# Editing a minibinder against a UTRA domain-containing protein

The target is a UTRA domain-containing protein from Absicoccus.

Target sequence: MKPMCQRENNFSLFSGFRYNTYMAEIYIERSMDSPASLTNLLKAKGYKVENKVIEQKIIESNYTISHILGVPLATKLFYYKRLRVVEDQPKILEKTYINLDIVPGLDQVDLNNAAFLDVIENKYGYHLASNQEDILIVACNDEEANYLNLSSGQDIVLIKGNSYLNIGKPFEYYEMAAIPSFFRFRSVIHQ

Starting binder sequence: GRAMRVFYDFEQLKAMETFADRAVDARSPAEQLRALLGLARVLPGIIAESAANGGKEPPPTDDSVAAPYRLQPRLARAIRLLNREIRRAQ

This is the structural model for those sequences.
């Protein structure tokens, strides 16, 4: 344990070292690795990745999703549920909601291992401009436990996010339920 | 100031959030101080480990992927409370 500081008092340690910036601010570094590009990121790192479609359908938006996507209540959305399998082990149960008015016909694309960002760019001329994510620790439900080989009620990582296209419009809302060890967290501090 | 990336795993995040919640929800100054001392045990370790590794992403222990973490408002508030106690102790 060579990097250990002298252990007199935790408050003394903070007051004498690095206090002026990093303890006041922790910033999330803007990531270029959105959930929409996760397949490409993992493949670039050399991992075997499969995206198995469990369900896809047209649904009507509820209040929460309508607010997020900026659409009227009961707007028809393209919904899909996929299991992301990395190195033959289930890692993420994904649920995604897409406003088809912006990307008509996207529901006709083969979703198994589809790279939606490529389809959006090539077919519609848009690209992902930004996304926002909240990362939560929650107890998994029975469905999540079953697909991810966990015990019901086990703590998992839940990522809720939305993506915006270069035209300034919300494109999708997604929820990713992930096994705890799948993500490591990164923040930026200023000292 | 210089920027440094810090990395942490699920258990470290859970510990930070637990102490932060206790600090924000504390009903007495003594309860709050105990929670802030808990936070003071976790944060310096994460920062020191990241600094010792030069801010580089540590090798994965499993098929893990580094994800950016947006600092939750309650944790940010708890960190501000901790910084205030540190200044008062100087």

Every structure and every conclusion about binding here is predicted by computer, not measured.

## Strand 1, helix 2 and the following loop

What follows from changing the binder's tyrosine 8 to phenylalanine, in strand 1, and proline 29 to arginine, in helix 2? The starting design cannot be placed reliably on the target, so neither has known contacts.

The mutant ranks better and becomes the running best. Phe8 rests against the target's Phe185, and their backbones hydrogen-bond, while Arg29 only grazes target Asn10. Shedding a hydroxyl may suit the nonpolar contact, and removing proline may steady the helix, but neither edit is tested alone.

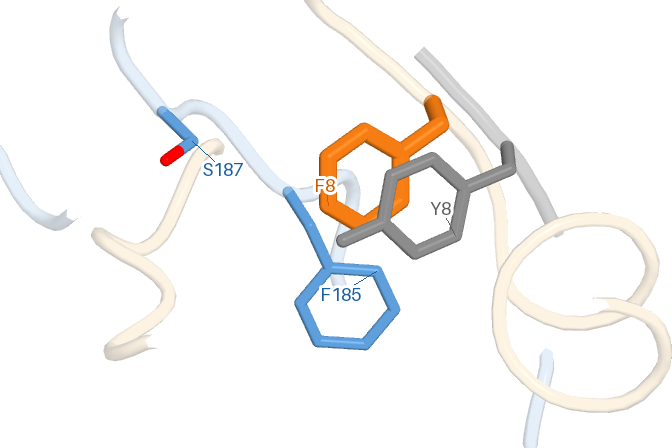
Tyrosine 8 to phenylalanine, with the old side chain gray, the new one orange, and target Phe185 and Ser187 blue. Only one of the repeated predictions is pictured each time, with dashes for its possible hydrogen bonds; the discussion ignores those that don't recur across predictions.

How does serine 64 to tryptophan fare? This binder loop residue lies against target Arg184 and hydrogen-bonds to it.

It ranks worse, so serine stays. Trp64 touches target Phe182 and Arg184, but the hydrogen bond disappears, as does a salt bridge from binder Glu57 to that arginine. The added packing apparently fails to repay these polar losses.

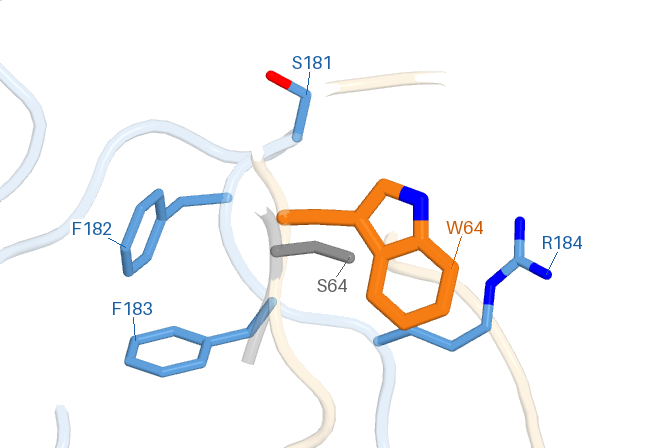
Serine 64 to tryptophan, beside target Phe182 and Arg184.

What about leucine 43 to glycine, where the binder's helix 2 meets target Met23?

This mutant ranks far worse and is dropped. It has no dependable placement on the target. Glycine removes a nonpolar side chain and favors helices poorly, so the binder's own fold may suffer.

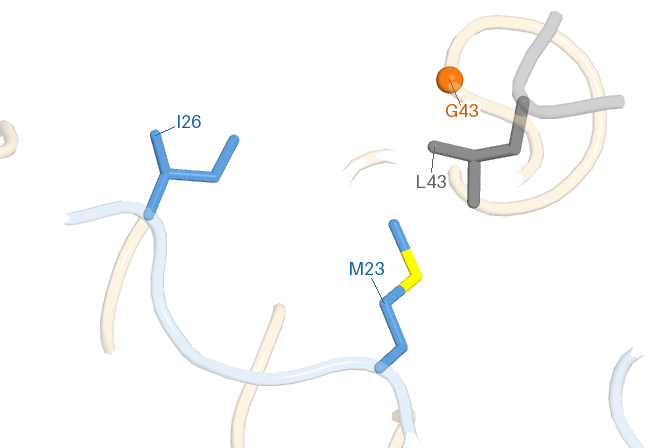
Leucine 43 to glycine, near target Met23 and Ile26.

## The two strands and their flanks

What if the binder changes phenylalanine 8 to glycine, aspartate 62 to leucine and alanine 66 to isoleucine? Phe8 pairs with target Phe185, while Asp62, in the loop, and Ala66, in strand 2, make backbone hydrogen bonds to target Tyr47 and Arg186 respectively.

The combination ranks far worse and is discarded. No clear binding position emerges. Glycine could loosen strand 1, though any of the edits may be responsible.

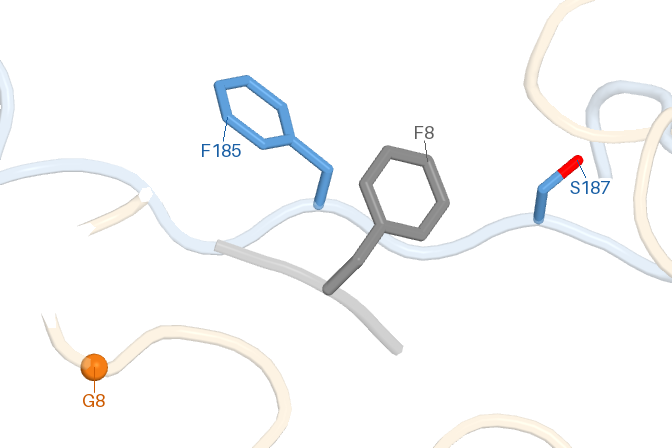
Phenylalanine 8 to glycine, overlaid on the earlier pose, with target Phe185 and Ser187.

How do arginine 2 to glutamate, phenylalanine 7 to tyrosine and valine 65 to isoleucine fare together? In binder strand 1, Arg2 hydrogen-bonds to target Gln191 and Phe7 leans on target Arg186. In strand 2, Val65 sits among target Leu38, Leu41, Leu42, Phe182 and Phe183.

They rank worse, and the running best stands. The mutant's placement is uncertain. Isoleucine may overfill valine's hydrophobic pocket, but its effect is not isolated.

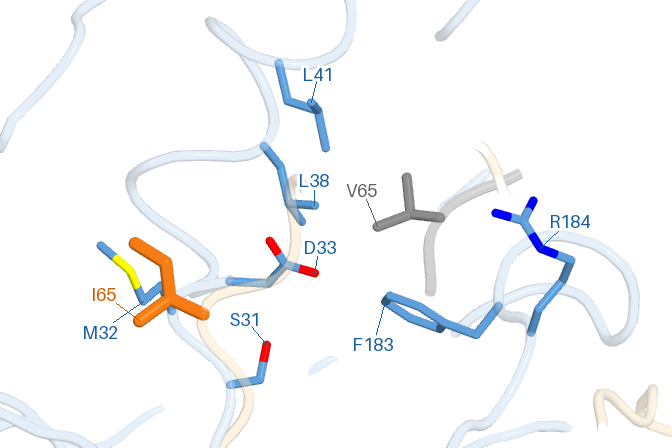
Valine 65 to isoleucine, overlaid on the earlier pose, with target Leu38, Leu41 and Phe183.

What comes of proline 60 to tryptophan with alanine 66 to threonine? The binder's loop proline touches target Lys45, and the alanine has its backbone hydrogen bond to target Arg186.

The pair ranks far better and is carried forward. Trp60 lies against target Arg184, and Thr66 against target Phe185 and Arg186, although binder Glu57 and Ser64 lose their polar bonds to Arg184. Aromatic rings stack well on arginine and threonine favors strands, so either edit could contribute.

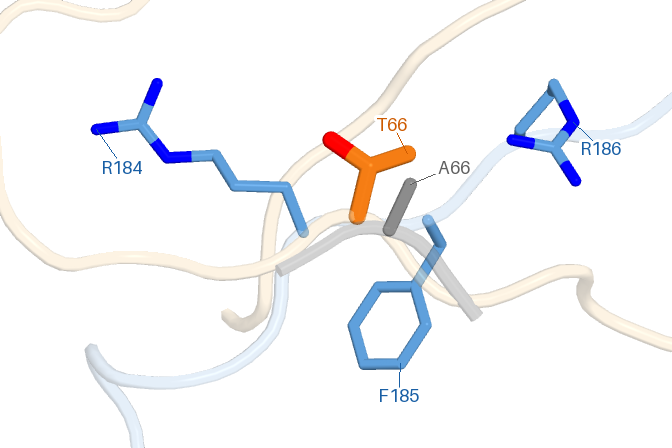
Alanine 66 to threonine, alongside target Arg184, Phe185 and Arg186.

Where do phenylalanine 7 to tyrosine, serine 64 to arginine and glutamine 90 to arginine leave the binder? Phe7 touches target Arg186, Ser64 contacts target Lys45 and Arg184, and the terminal Gln90 brushes target Phe17 and Arg18.

It ranks far worse, and none of the edits is kept. The complex can no longer be modelled confidently. New positive charges near target arginines might be repelled, though tyrosine could also matter.

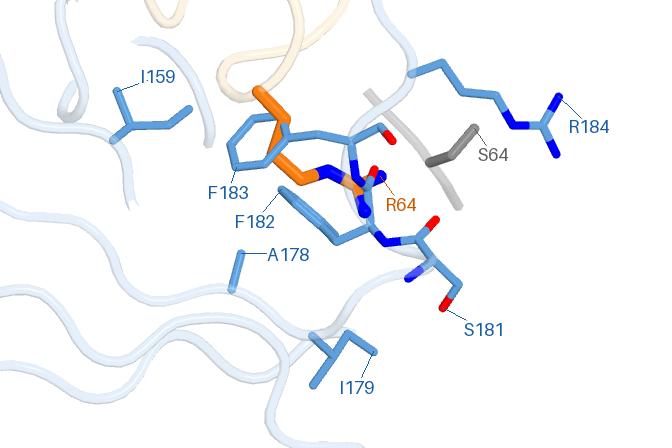
Serine 64 to arginine, overlaid on the earlier pose, with target Phe182, Phe183 and Arg184.

## Helix 2 and the surroundings of strand 2

What does leucine 43 to serine do? In the running best, this binder leucine has no consistent target contact.

The mutant ranks far worse, so leucine remains. Serine makes no lasting contact either, yet the binder sits differently. Direct contacts do not explain this. As with glycine, losing a hydrophobic, helix-favoring residue may disturb the fold.

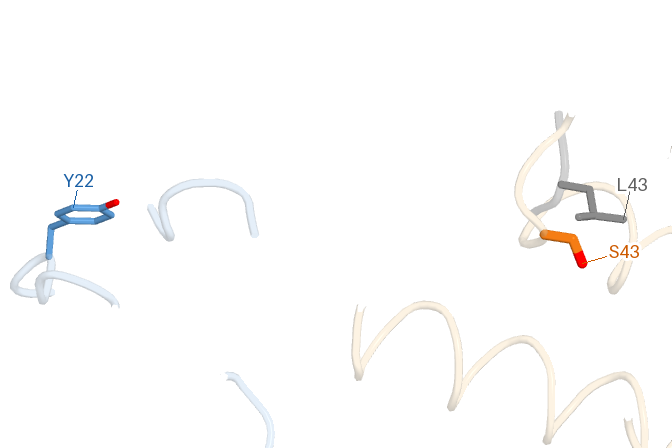
Leucine 43 to serine, near target Tyr22.

How does the binder respond to aspartate 63 to methionine and tyrosine 69 to glutamine, on either side of strand 2? Asp63 forms a salt bridge with target Lys91 and touches target Tyr47 and Val86. Tyr69 rests on target Ile135 and Phe185.

It ranks far worse, and both edits are dropped. The binder shifts: Met63 enters the target pocket around Leu38 and Phe183, while binder Val65 moves to target Ile135 and Phe185. The strand seems to slip out of register, perhaps because methionine competes for valine's pocket.

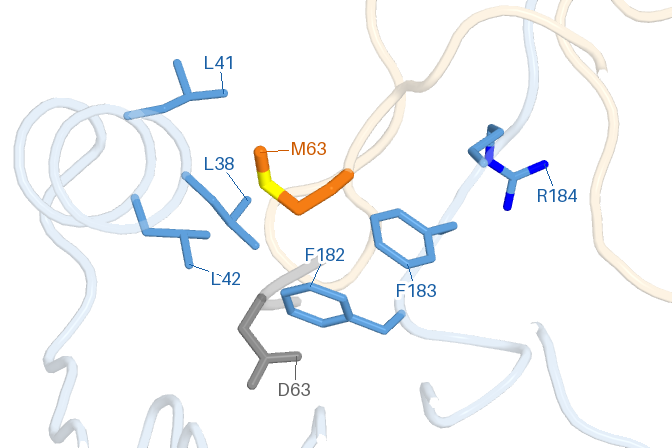
Aspartate 63 to methionine, with the old binder overlaid on the new pose, among target Leu38, Leu41, Leu42 and Phe183.

What is the effect of alanine 67 to isoleucine? This binder strand 2 residue touches target Phe183 and pairs with the backbone of target Arg184 and Arg186.

The mutant ranks better and takes over as the running best. Ile67 keeps those contacts and also reaches target Met32, Ile135 and Phe185. Its branched, strand-favoring side chain probably fills nonpolar space that alanine leaves empty.

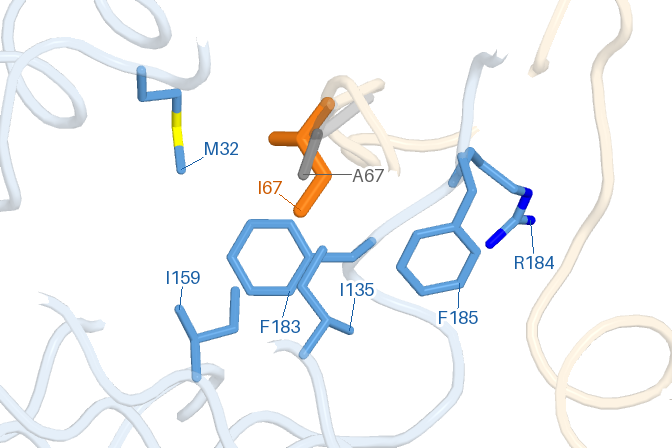
Alanine 67 to isoleucine, among target Met32, Ile135, Phe183 and Phe185.

## Strand 1 and the outlying loops and helices

What happens with phenylalanine 7 to asparagine, where the binder's ring lies against target Arg186?

It ranks worse, and phenylalanine is retained. Asn7 only skims target Phe185 and Arg186, and the binder's tail loses contacts with target Ser15 and Phe17. A small amide probably cannot replace the broad face that a ring offers arginine.

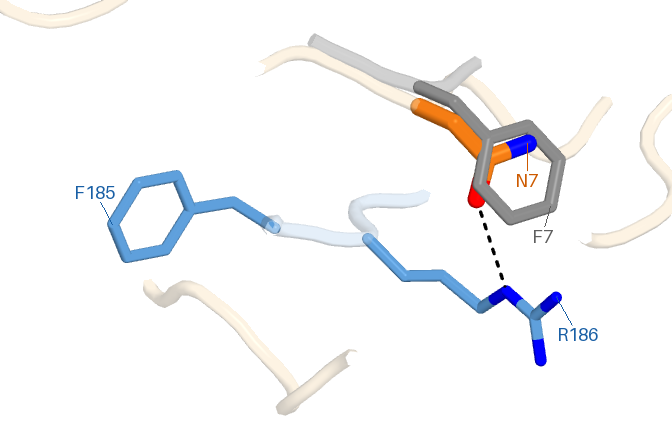
Phenylalanine 7 to asparagine, beside target Phe185 and Arg186.

How do glutamine 72 to alanine, isoleucine 79 to leucine and arginine 87 to proline compare? The binder's loop glutamine brushes target Ile135, while in helix 3 the isoleucine touches target Met23 and the arginine target Tyr19.

The mutant ranks about the same and is not adopted. None of the new residues holds a target contact, and binder helix 2 loses packing on target Phe14 and Phe17. The contacts do not explain why this costs so little.

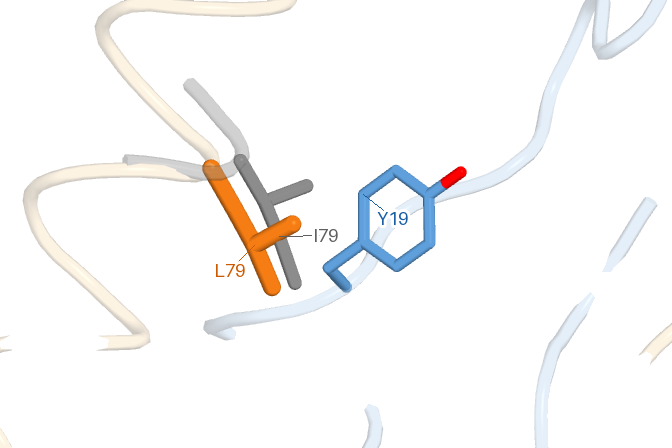
Isoleucine 79 to leucine, with the old binder overlaid on the new pose, near target Tyr19.

What about leucine 43 to histidine with arginine 70 to glutamate? Binder Leu43 now grazes target Met23, and Arg70, in a loop, touches target Ile28.

Together they rank far worse and are set aside. The binder shifts, neither new residue engages the target steadily, and helix 2 loses packing on target Phe14. This fits a structural role for leucine, although the charge reversal may contribute.

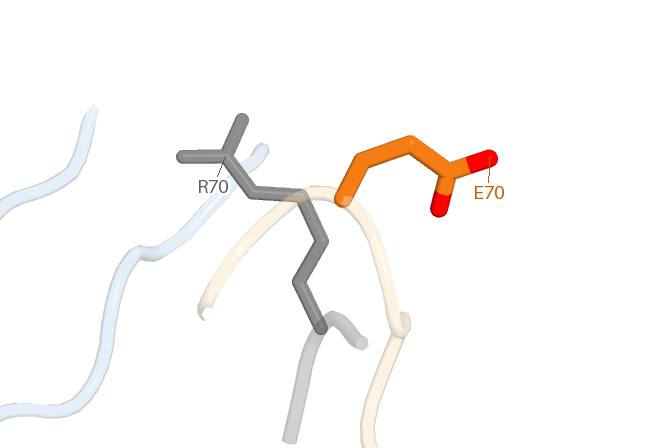
Arginine 70 to glutamate, with the old binder overlaid on the new pose and no target residue near enough to draw.

Where does a mutant with arginine 5 to methionine and aspartate 63 to glycine stand? Arg5, in binder strand 1, lightly touches target Arg186, Ser187 and Val188. Asp63 still contacts target Tyr47, Val86 and Lys91.

It ranks far worse, leaving the running best unchanged. Met5 settles against target Arg186 and Val188, but Gly63 offers only a backbone hydrogen bond to target Tyr47, and its loop neighbors lose hydrogen bonds. The missing salt bridge and a floppier loop are plausible causes.

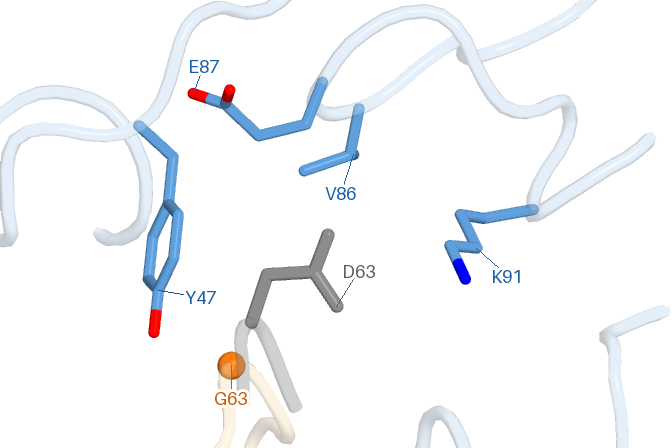
Aspartate 63 to glycine, with target Tyr47, Val86 and Lys91.

What results from alanine 30 to serine, alanine 40 to phenylalanine and aspartate 62 to tryptophan? In binder helix 2, Ala30 has no regular target partner and Ala40 touches target Phe17. Asp62 hydrogen-bonds to target Tyr47 and forms a salt bridge with target Arg184.

The set ranks far worse and is not kept. No trustworthy arrangement is predicted. Crowding by the large rings or loss of the salt bridge could be responsible.

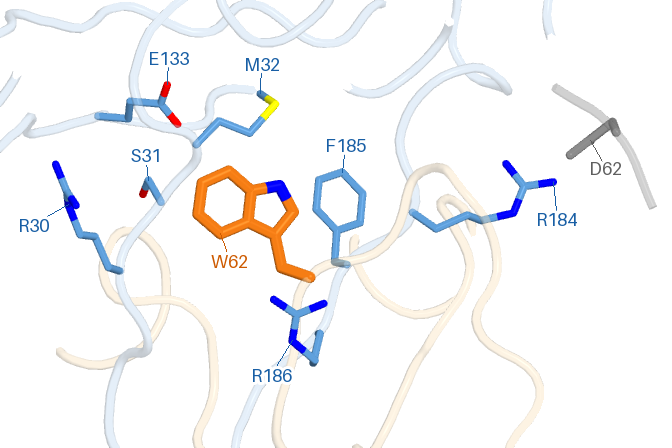
Aspartate 62 to tryptophan, overlaid on the earlier pose, with target Met32, Glu133 and Arg184.

How does arginine 5 to methionine fare alongside proline 44 to aspartate and leucine 71 to proline? Binder Arg5 skims target Arg186 through Val188, Pro44 in helix 2 has no stable target contact, and Leu71 in a loop touches target Ile26.

This mutant ranks better and becomes the running best. Met5 lies against target Arg186 and Val188, Asp44 against target Phe17, and Pro71 against target Met23. Removing a helix proline, stiffening a loop and adding strand packing could each help. Methionine's presence here also suggests that Gly63 caused the earlier setback.

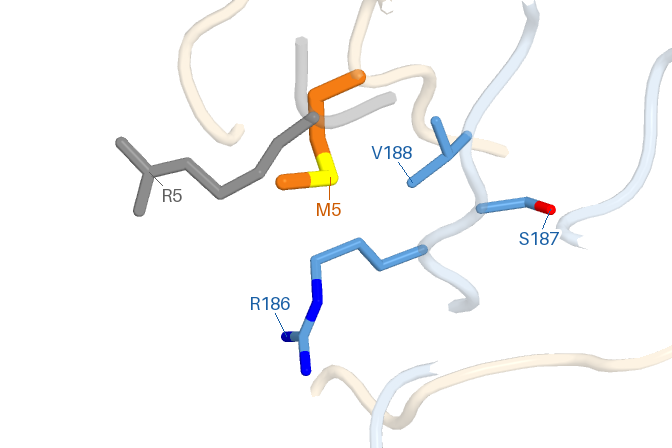
Arginine 5 to methionine, beside target Arg186, Ser187 and Val188.

## The whole interface

That mutant is the best overall and ranks far better than the start, with a confidently predicted interface. It carries Met5, Phe8, Arg29, Asp44, Trp60, Thr66, Ile67 and Pro71.

Final binder sequence: GRAMMVFFDFEQLKAMETFADRAVDARSRAEQLRALLGLARVLDGIIAESAANGGKEPPWTDDSVTIPYRPQPRLARAIRLLNREIRRAQ

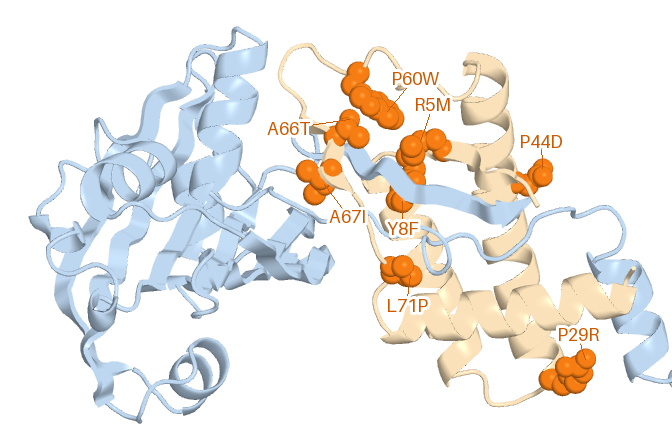
The final complex, with the target pale blue, the binder pale orange, and side chains that differ from the start as orange spheres.

The predictions favor a binder whose two strands pair with the target's backbone between Phe182 and Gln191. Along those strands they favor nonpolar side chains: Phe7 against target Arg186, Phe8 on target Phe185, Val65 in the pocket by target Leu41 and Leu42, and Ile67 reaching target Ile135 and Phe183. Aromatic Trp60 and strand-favoring Thr66 are favored as a pair. So is keeping the binder's acidic Asp63 beside target Lys91, and its hydrophobic Leu43 in helix 2 despite sparse target contact.

They disfavor glycine or serine at binder position 43, asparagine at 7 and tryptophan at 64. Less certainly, since those edits come only in combinations, they also disfavor replacing the binder's aspartates at 62 and 63.